The nanobody in this study covers a patch of strands and loops on nicotinic acid mononucleotide adenyltransferase from Robiginitalea. This surface offers aliphatic and aromatic side chains for packing, a loop backbone for hydrogen bonding, and a positively charged arginine. All structures and binding effects described here are inferred by computation, and none is an experimental observation.

Target sequence: MKRLILILLIVPGLMLAQQKRDAKLLEDENLIQAVYYHPNGEISQVGTFNLQGQLHGDWISYSENGEKLSMGSYLNGEKDGKWFFWDKGILREVDYEKNLIASVQEWKEGTRLAVNR

Starting nanobody: QVQLVESGGGLVRTGGSLRLSCAASGSISSFSWMKWYRQAPGLQREWIATILDDDIITYASSVEGRFTGSRENEETVYLYLNNLEPEDTAVYYCEVLVDLLGETYWGQGTQVTVSS

Computed backbone of the complex, before any changes:
């Protein structure tokens, strides 16, 4: 009698390659949690939306190699508070007020390069 | 570039039903949520529903229980309007979040008119 083991040889990687995001409603928090993926399957962005689908709460983005590219918060669709951007060895700190840049600092290897408003 | 086309609007009587659809197109594989809004004459645009996946859908309290969203695929969503009232008369708009860098796109809208 042939075993059903051959039926269980579904290729898991093929199923994962079709997935573009994972999402979950956090009812107690009135948030929609979402994880987005690069084509190679690595996480590209993680964060939340409010119930109206606006970007809301903490967000982190990553390169295809898992390196952090940006981190900060949204308030009802608008960047708010302190944000961090990493680009080619430079860390850019940006203070936002309703998507408007209030100040900018840049760092390289822990050394401040510039302060800009 | 992303284009959105809403369709399915029309004239219906009170208590009637319609199905609206929104189709997005473009060279994009990372559509996020698709939202429905409406705007009645003289009023501000009102959020109606947010559709991320078939099991992740939220509604404004004004339409909950009467309107139902669904998502056919990454590019297409529907809004089923049931038990329509004259107050539901509006232009219905679809919005999509395409890139988590904050780009959203809107359609031209589809008119729904509910007669007494």

Numbering runs sequentially along each chain rather than by an antibody scheme, and residues belong to the binder unless marked as the target's. Initially, W33 rests on target F49 and G53, and framework W47 on target L51 and Q52. K35, T50 and T58 hydrogen-bond to the backbone of that target loop, while D53 and E74 form salt bridges with target R21. Each mutant is compared with the parent sequence, the best design so far.

## Mutant 1

F31→V + S32→T + D53→Y + I56→R changes CDR1 and CDR2 together. F31 and S32 graze target R21, D53 pairs with its charge, and I56 lies against target A23, K24, L25 and I32. The mutant scores far below the parent sequence. No reliable binding pose emerges, but removing an acid and adding an arginine plausibly clashes with this basic part of the target.

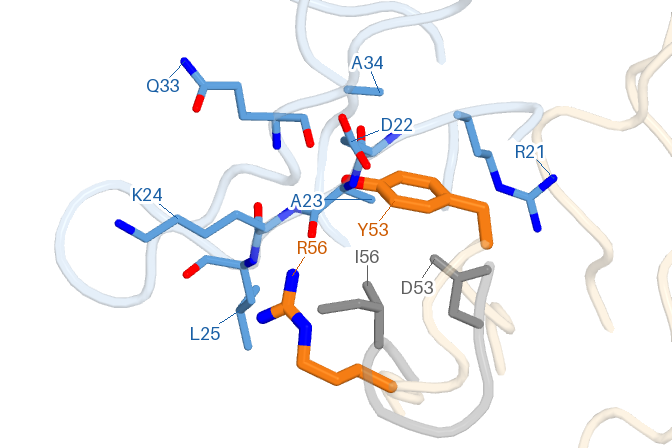
D53→Y and I56→R are overlaid on the earlier pose near target R21, K24 and L25, with old side chains gray, new ones orange and target residues blue. Dashes in these pictures mark polar contacts in a single prediction; the text follows the consensus of the predictions, so the two can differ.

## Mutant 2

In L52→Y + I56→V + L97→V, L52 starts against target R21, also bonding to it through its own backbone. I56 covers the patch around target L25, and L97 in CDR3 has no stable partner. The set is predicted to be deleterious. The binder cannot be placed with confidence, though disturbed CDR2 packing is one possible cause.

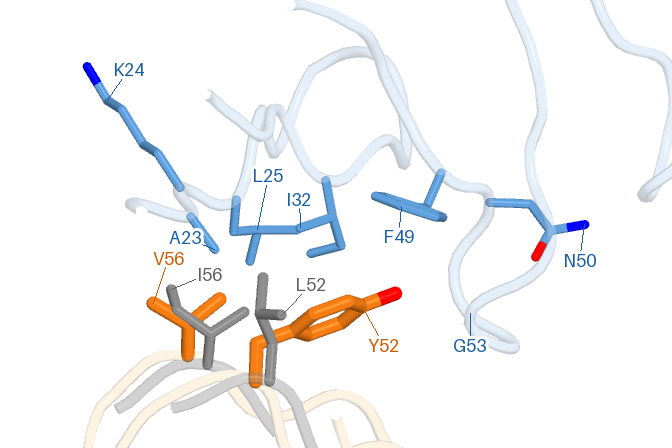
L52→Y and I56→V appear with target A23, L25, I32 and F49.

## Mutant 3

I56→Y alone replaces the branched side chain touching target A23, K24, L25 and I32. This swap is computed to be unfavorable. The pose becomes uncertain, perhaps because a rigid aromatic ring is too bulky for the site.

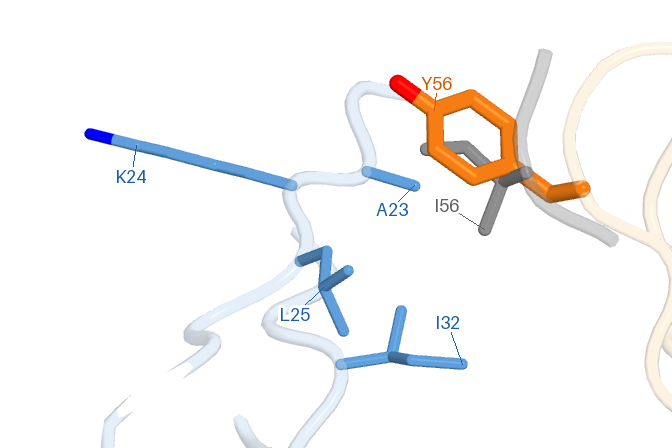
I56→Y is shown beside target A23, K24, L25 and I32.

## Mutant 4

L52→I moves the branch point of a CDR2 side chain resting on target R21. The swap is predicted to be neutral and is not kept. I52 retains the contacts with target R21 and reaches target I32, which I56 gives up, so the gain and loss may cancel.

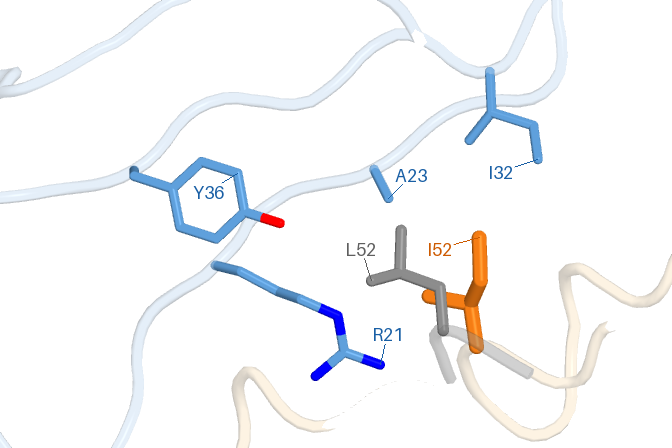
L52→I is drawn with target R21, A23, I32 and Y36.

## Mutant 5

L52→I + I56→R + L100→M alters the CDR2 residues on target R21 and L25, along with the CDR3 leucine on target Y36 and Q45. It scores below the parent sequence and yields no dependable pose. Since L52→I is neutral alone, suspicion falls on the other swaps, which this mutant cannot separate.

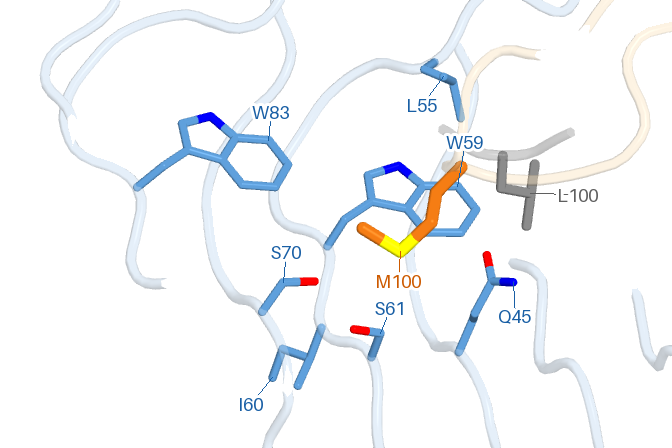
L100→M appears with target Q45, L55 and W59.

## Mutant 6

Next comes S29→A + T58→M + L97→F + L100→H. S29 and L97 make no lasting contact, T58 touches target L51 and bonds to its backbone, and L100 meets target Y36 and Q45. The combination is predicted to be strongly deleterious. Methionine lacks threonine's hydrogen-bonding hydroxyl, but without a trustworthy pose that is only a candidate explanation.

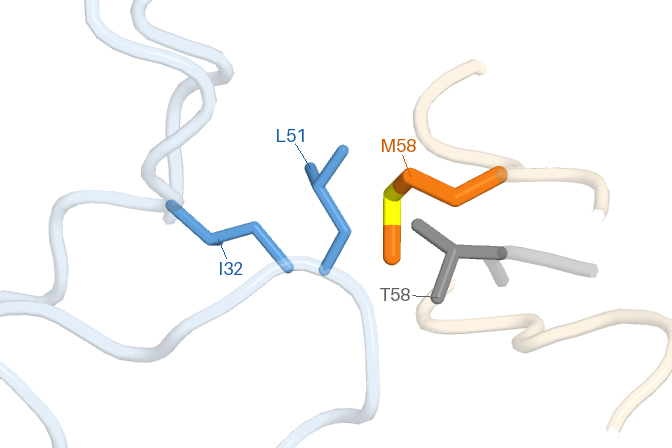
T58→M is shown with target I32 and L51.

## Mutant 7

F31→D replaces a CDR1 ring that only brushes target R21. The swap is computed to be favorable, and this mutant becomes the parent sequence. D31 lies against target R21 and forms a salt bridge with it, while L52 loses its backbone bond there. Charge pairing probably contributes more than the loosely engaged ring.

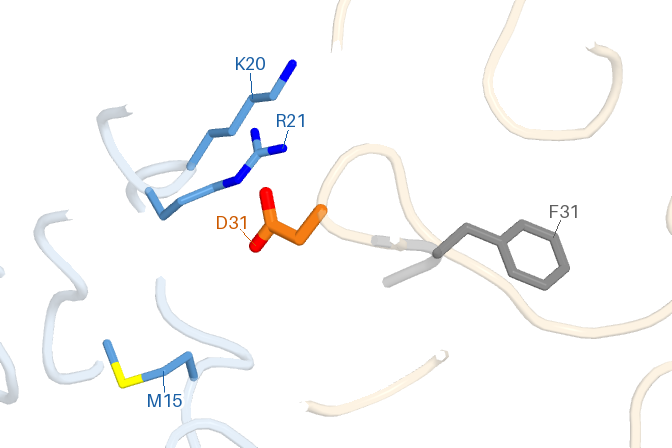
F31→D is shown near target M15, K20 and R21, with the old binder overlaid on the new pose.

## Mutant 8

I28→V + M34→F + L101→F changes CDR1 and CDR3 residues that have no persistent target contact. The mutant scores about level with the parent sequence, which is retained. F101 now reaches target Q45 and L55, while T50 stops packing against target Q52. New contacts do not guarantee a predicted gain.

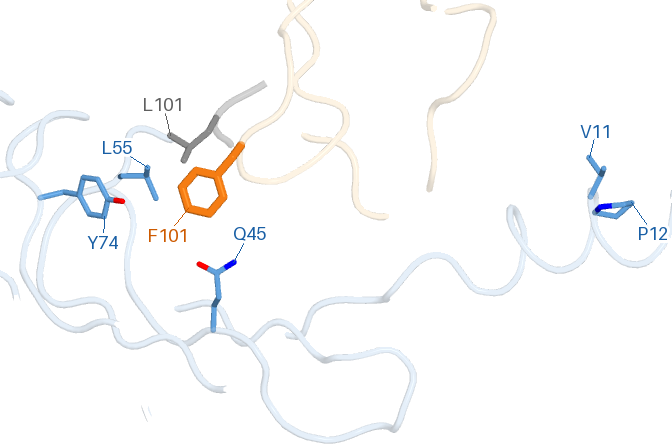
L101→F appears with target Q45, L55 and Y74.

## Mutant 9

In L52→I + D53→L + L101→I, the old L52 leans on target R21, D53 forms a salt bridge with it, and L101 is unengaged. The result is computed to be unfavorable. I52 moves to target I32, L53 merely skims target R21, and I101 finds no partner. Losing the charge pair is a likely cost, although it is not isolated.

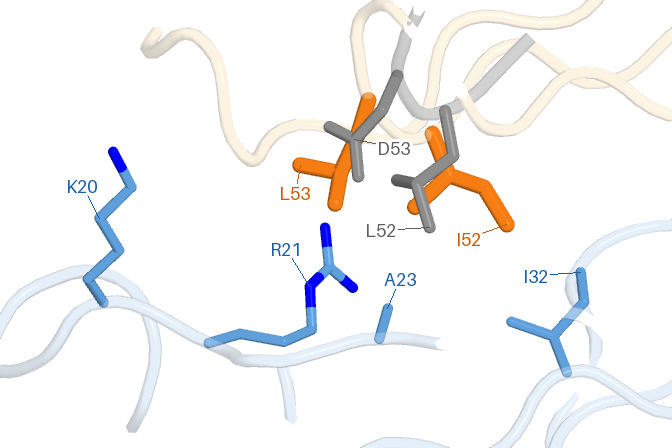
L52→I and D53→L are drawn with target K20, R21, A23 and I32.

## Mutant 10

D31→T + L52→K + L100→V replaces the acid and leucine contacting target R21, plus L100, which now rests on target Y36 and F49. It scores far below the parent sequence, and its placement is unresolved. Removing a negative charge and adding a positive one beside an arginine could turn attraction into repulsion.

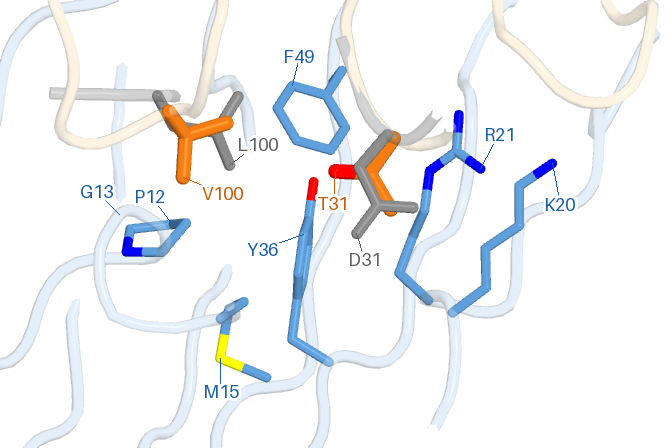
L100→V and D31→T are overlaid on the earlier pose near target R21, Y36 and F49.

## Mutant 11

M34→F + L97→E + L101→F again alters positions without stable target partners. The set is predicted to be beneficial and is carried forward. F101 settles on target L55 and E97 grazes target G53, while F34 stays out of contact. Elsewhere, D31 gains a hydrogen bond to the backbone of target R21, and L100 reaches target Q45.

Mutant 8 shares both phenylalanines, so the difference points to E97, perhaps through added negative charge. However, that mutant also carries I28→V, and E97's faint contact explains little.

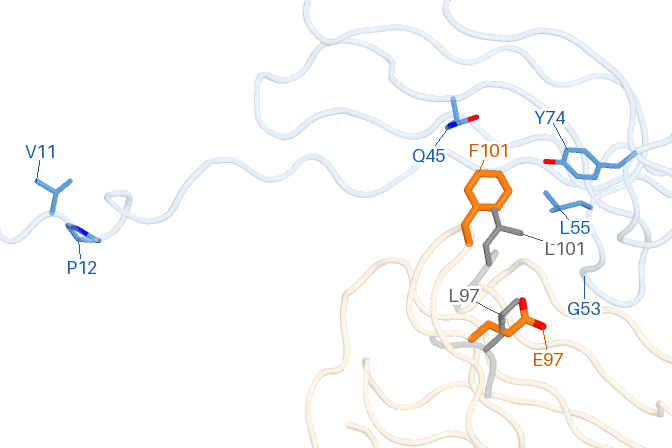
L101→F and L97→E appear with target Q45, G53 and L55.

## Mutant 12

I28→V + D55→G + I56→T + F101→W spans all three CDRs. I28 and D55 lack steady contacts, I56 touches target A23, K24 and I32, and F101 touches target L55. The mutant scores above the parent sequence and replaces it.

The pose shifts. W101 nestles against target M15, Y36, Q45, L55 and W59 and hydrogen-bonds to the backbone of target G13. T56 rests on target L25, W33 gains target R21 and A23, and E97 now forms a salt bridge with target R21. S30 loses its contacts, and D31 holds target R21 through backbone-mediated bonds instead of packing. Tryptophan's broad ring and NH donor plausibly help, but no swap can claim the gain alone.

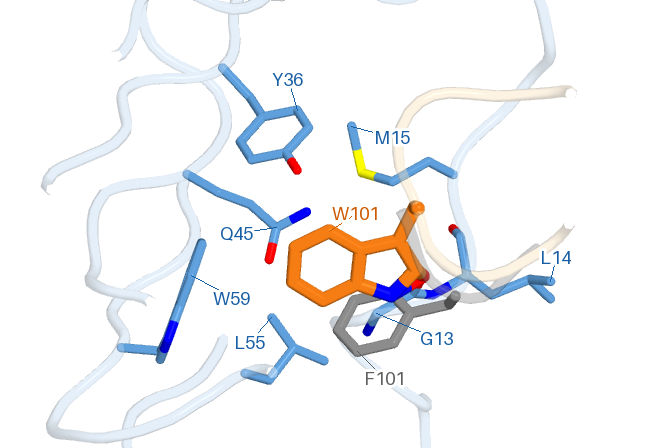
F101→W is shown among target G13, M15, Y36, Q45, L55 and W59.

## Mutant 13

D31→Y + T56→N + E97→T replaces both the acids bonded to target R21 and the threonine on target L25. It is computed to be highly unfavorable. Y31 lies against target K20 and R21 and keeps a backbone bond, N56 scarcely reaches target L25, and T97 disengages. D53 regains its salt bridge with target R21, apparently too little to offset the lost charge and packing.

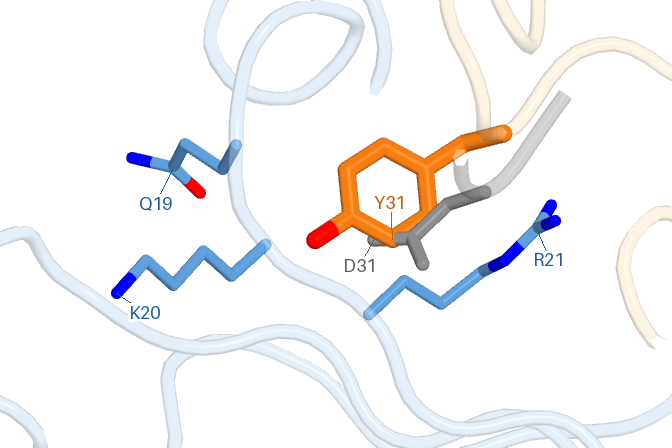
D31→Y appears beside target Q19, K20 and R21.

## Mutant 14

T58→Y changes only the CDR2 threonine that touches target L25 and L51 and bonds to the latter's backbone. The predicted effect is strongly deleterious. Y58 adds target I32 to its packing but loses the hydrogen bond. Although T50 picks up a bond to that backbone, W33, T56 and L100 lose contact with target A23, L25 and K20, respectively. The larger ring probably unsettles the surrounding interface.

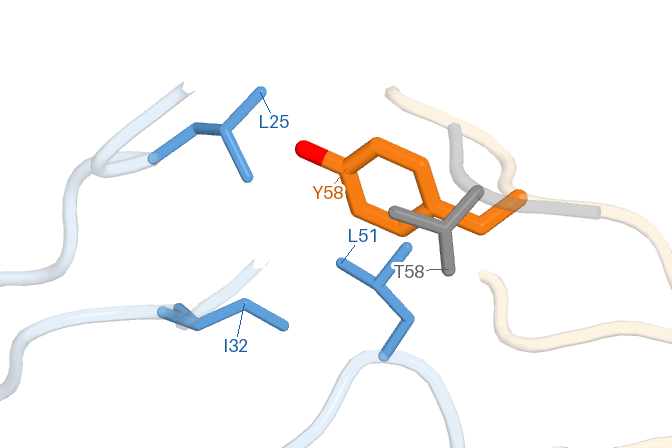
T58→Y is drawn with target L25, I32 and L51.

## Mutant 15

Before D31→G + S32→L + L100→F, D31 hydrogen-bonds to target R21 and S32 brushes it. L100 lies against target K20 and R21, with its backbone bonded to target R21 and Y36. This mutant scores far below the parent sequence. G31 hardly meets target R21, L32 is unengaged, and F100 turns to target L14, Y36 and Q45. W101 loses target Y36 and L55, suggesting that the neighboring rings compete for space while the hold on the arginine loosens.

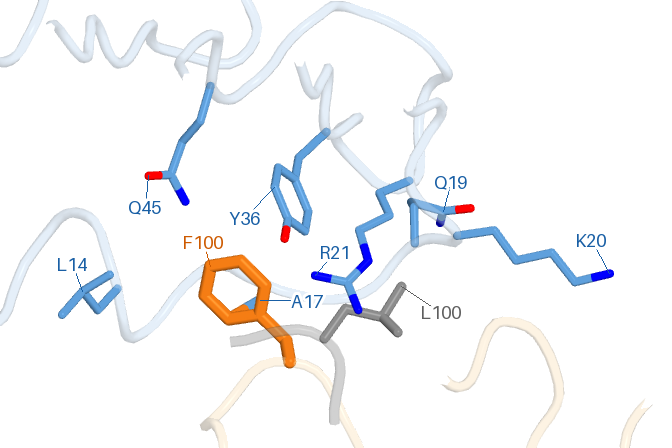
L100→F appears with target L14, K20, R21, Y36 and Q45.

## Mutant 16

W33→Y + K35→S + T58→S + L100→T makes each side chain smaller. W33 spans target R21, A23, I32, F49 and G53, K35 and T58 bond to the target backbone from L51 to G53, and L100 rests on target K20 and R21. The combination is predicted to be severely deleterious. No convincing pose remains, possibly because packing and hydrogen bonding suffer together.

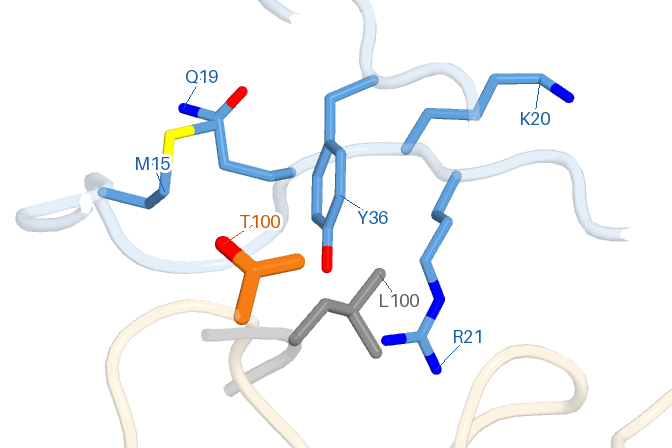
L100→T is overlaid on the earlier pose near target K20, R21 and Y36.

## The resulting design

Mutant 12 is the best design overall and scores far above the starting nanobody. It carries I28→V + F31→D + M34→F + D55→G + I56→T + L97→E + L101→W.

Final sequence: QVQLVESGGGLVRTGGSLRLSCAASGSVSSDSWFKWYRQAPGLQREWIATILDDGTITYASSVEGRFTGSRENEETVYLYLNNLEPEDTAVYYCEVEVDLWGETYWGQGTQVTVSS

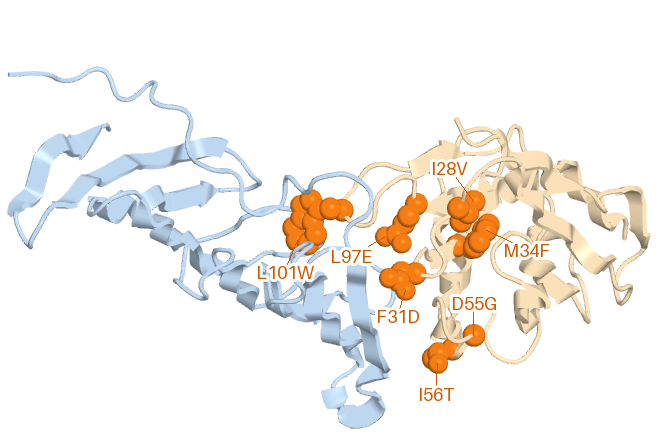
The final complex shows the target in pale blue and the binder in pale orange, with side chains changed from the start as orange spheres.

The predictions favor acidic side chains around target R21. Aspartate at 31 has the clearest support, from a single swap, and glutamate at 97 supplies the final salt bridge. They also favor broad aromatic packing, with W33 reaching from target R21 to F49 and W101 against target Y36, L55 and W59, though the evidence for both comes from combined swaps. Leucine at 100 and a branched aliphatic residue at 52 add packing, while compact threonine at 56 meets target L25. Along the target loop from L51 to G53, W47 supplies a ring, and K35, T50 and T58 supply hydrogen bonds to the backbone.

The predictions disfavor tyrosine at 56 or 58. More tentatively, they argue against removing acids near target R21, adding positive charge at 52 or 56, placing a bulky ring at 100, or shrinking several central contact residues at once.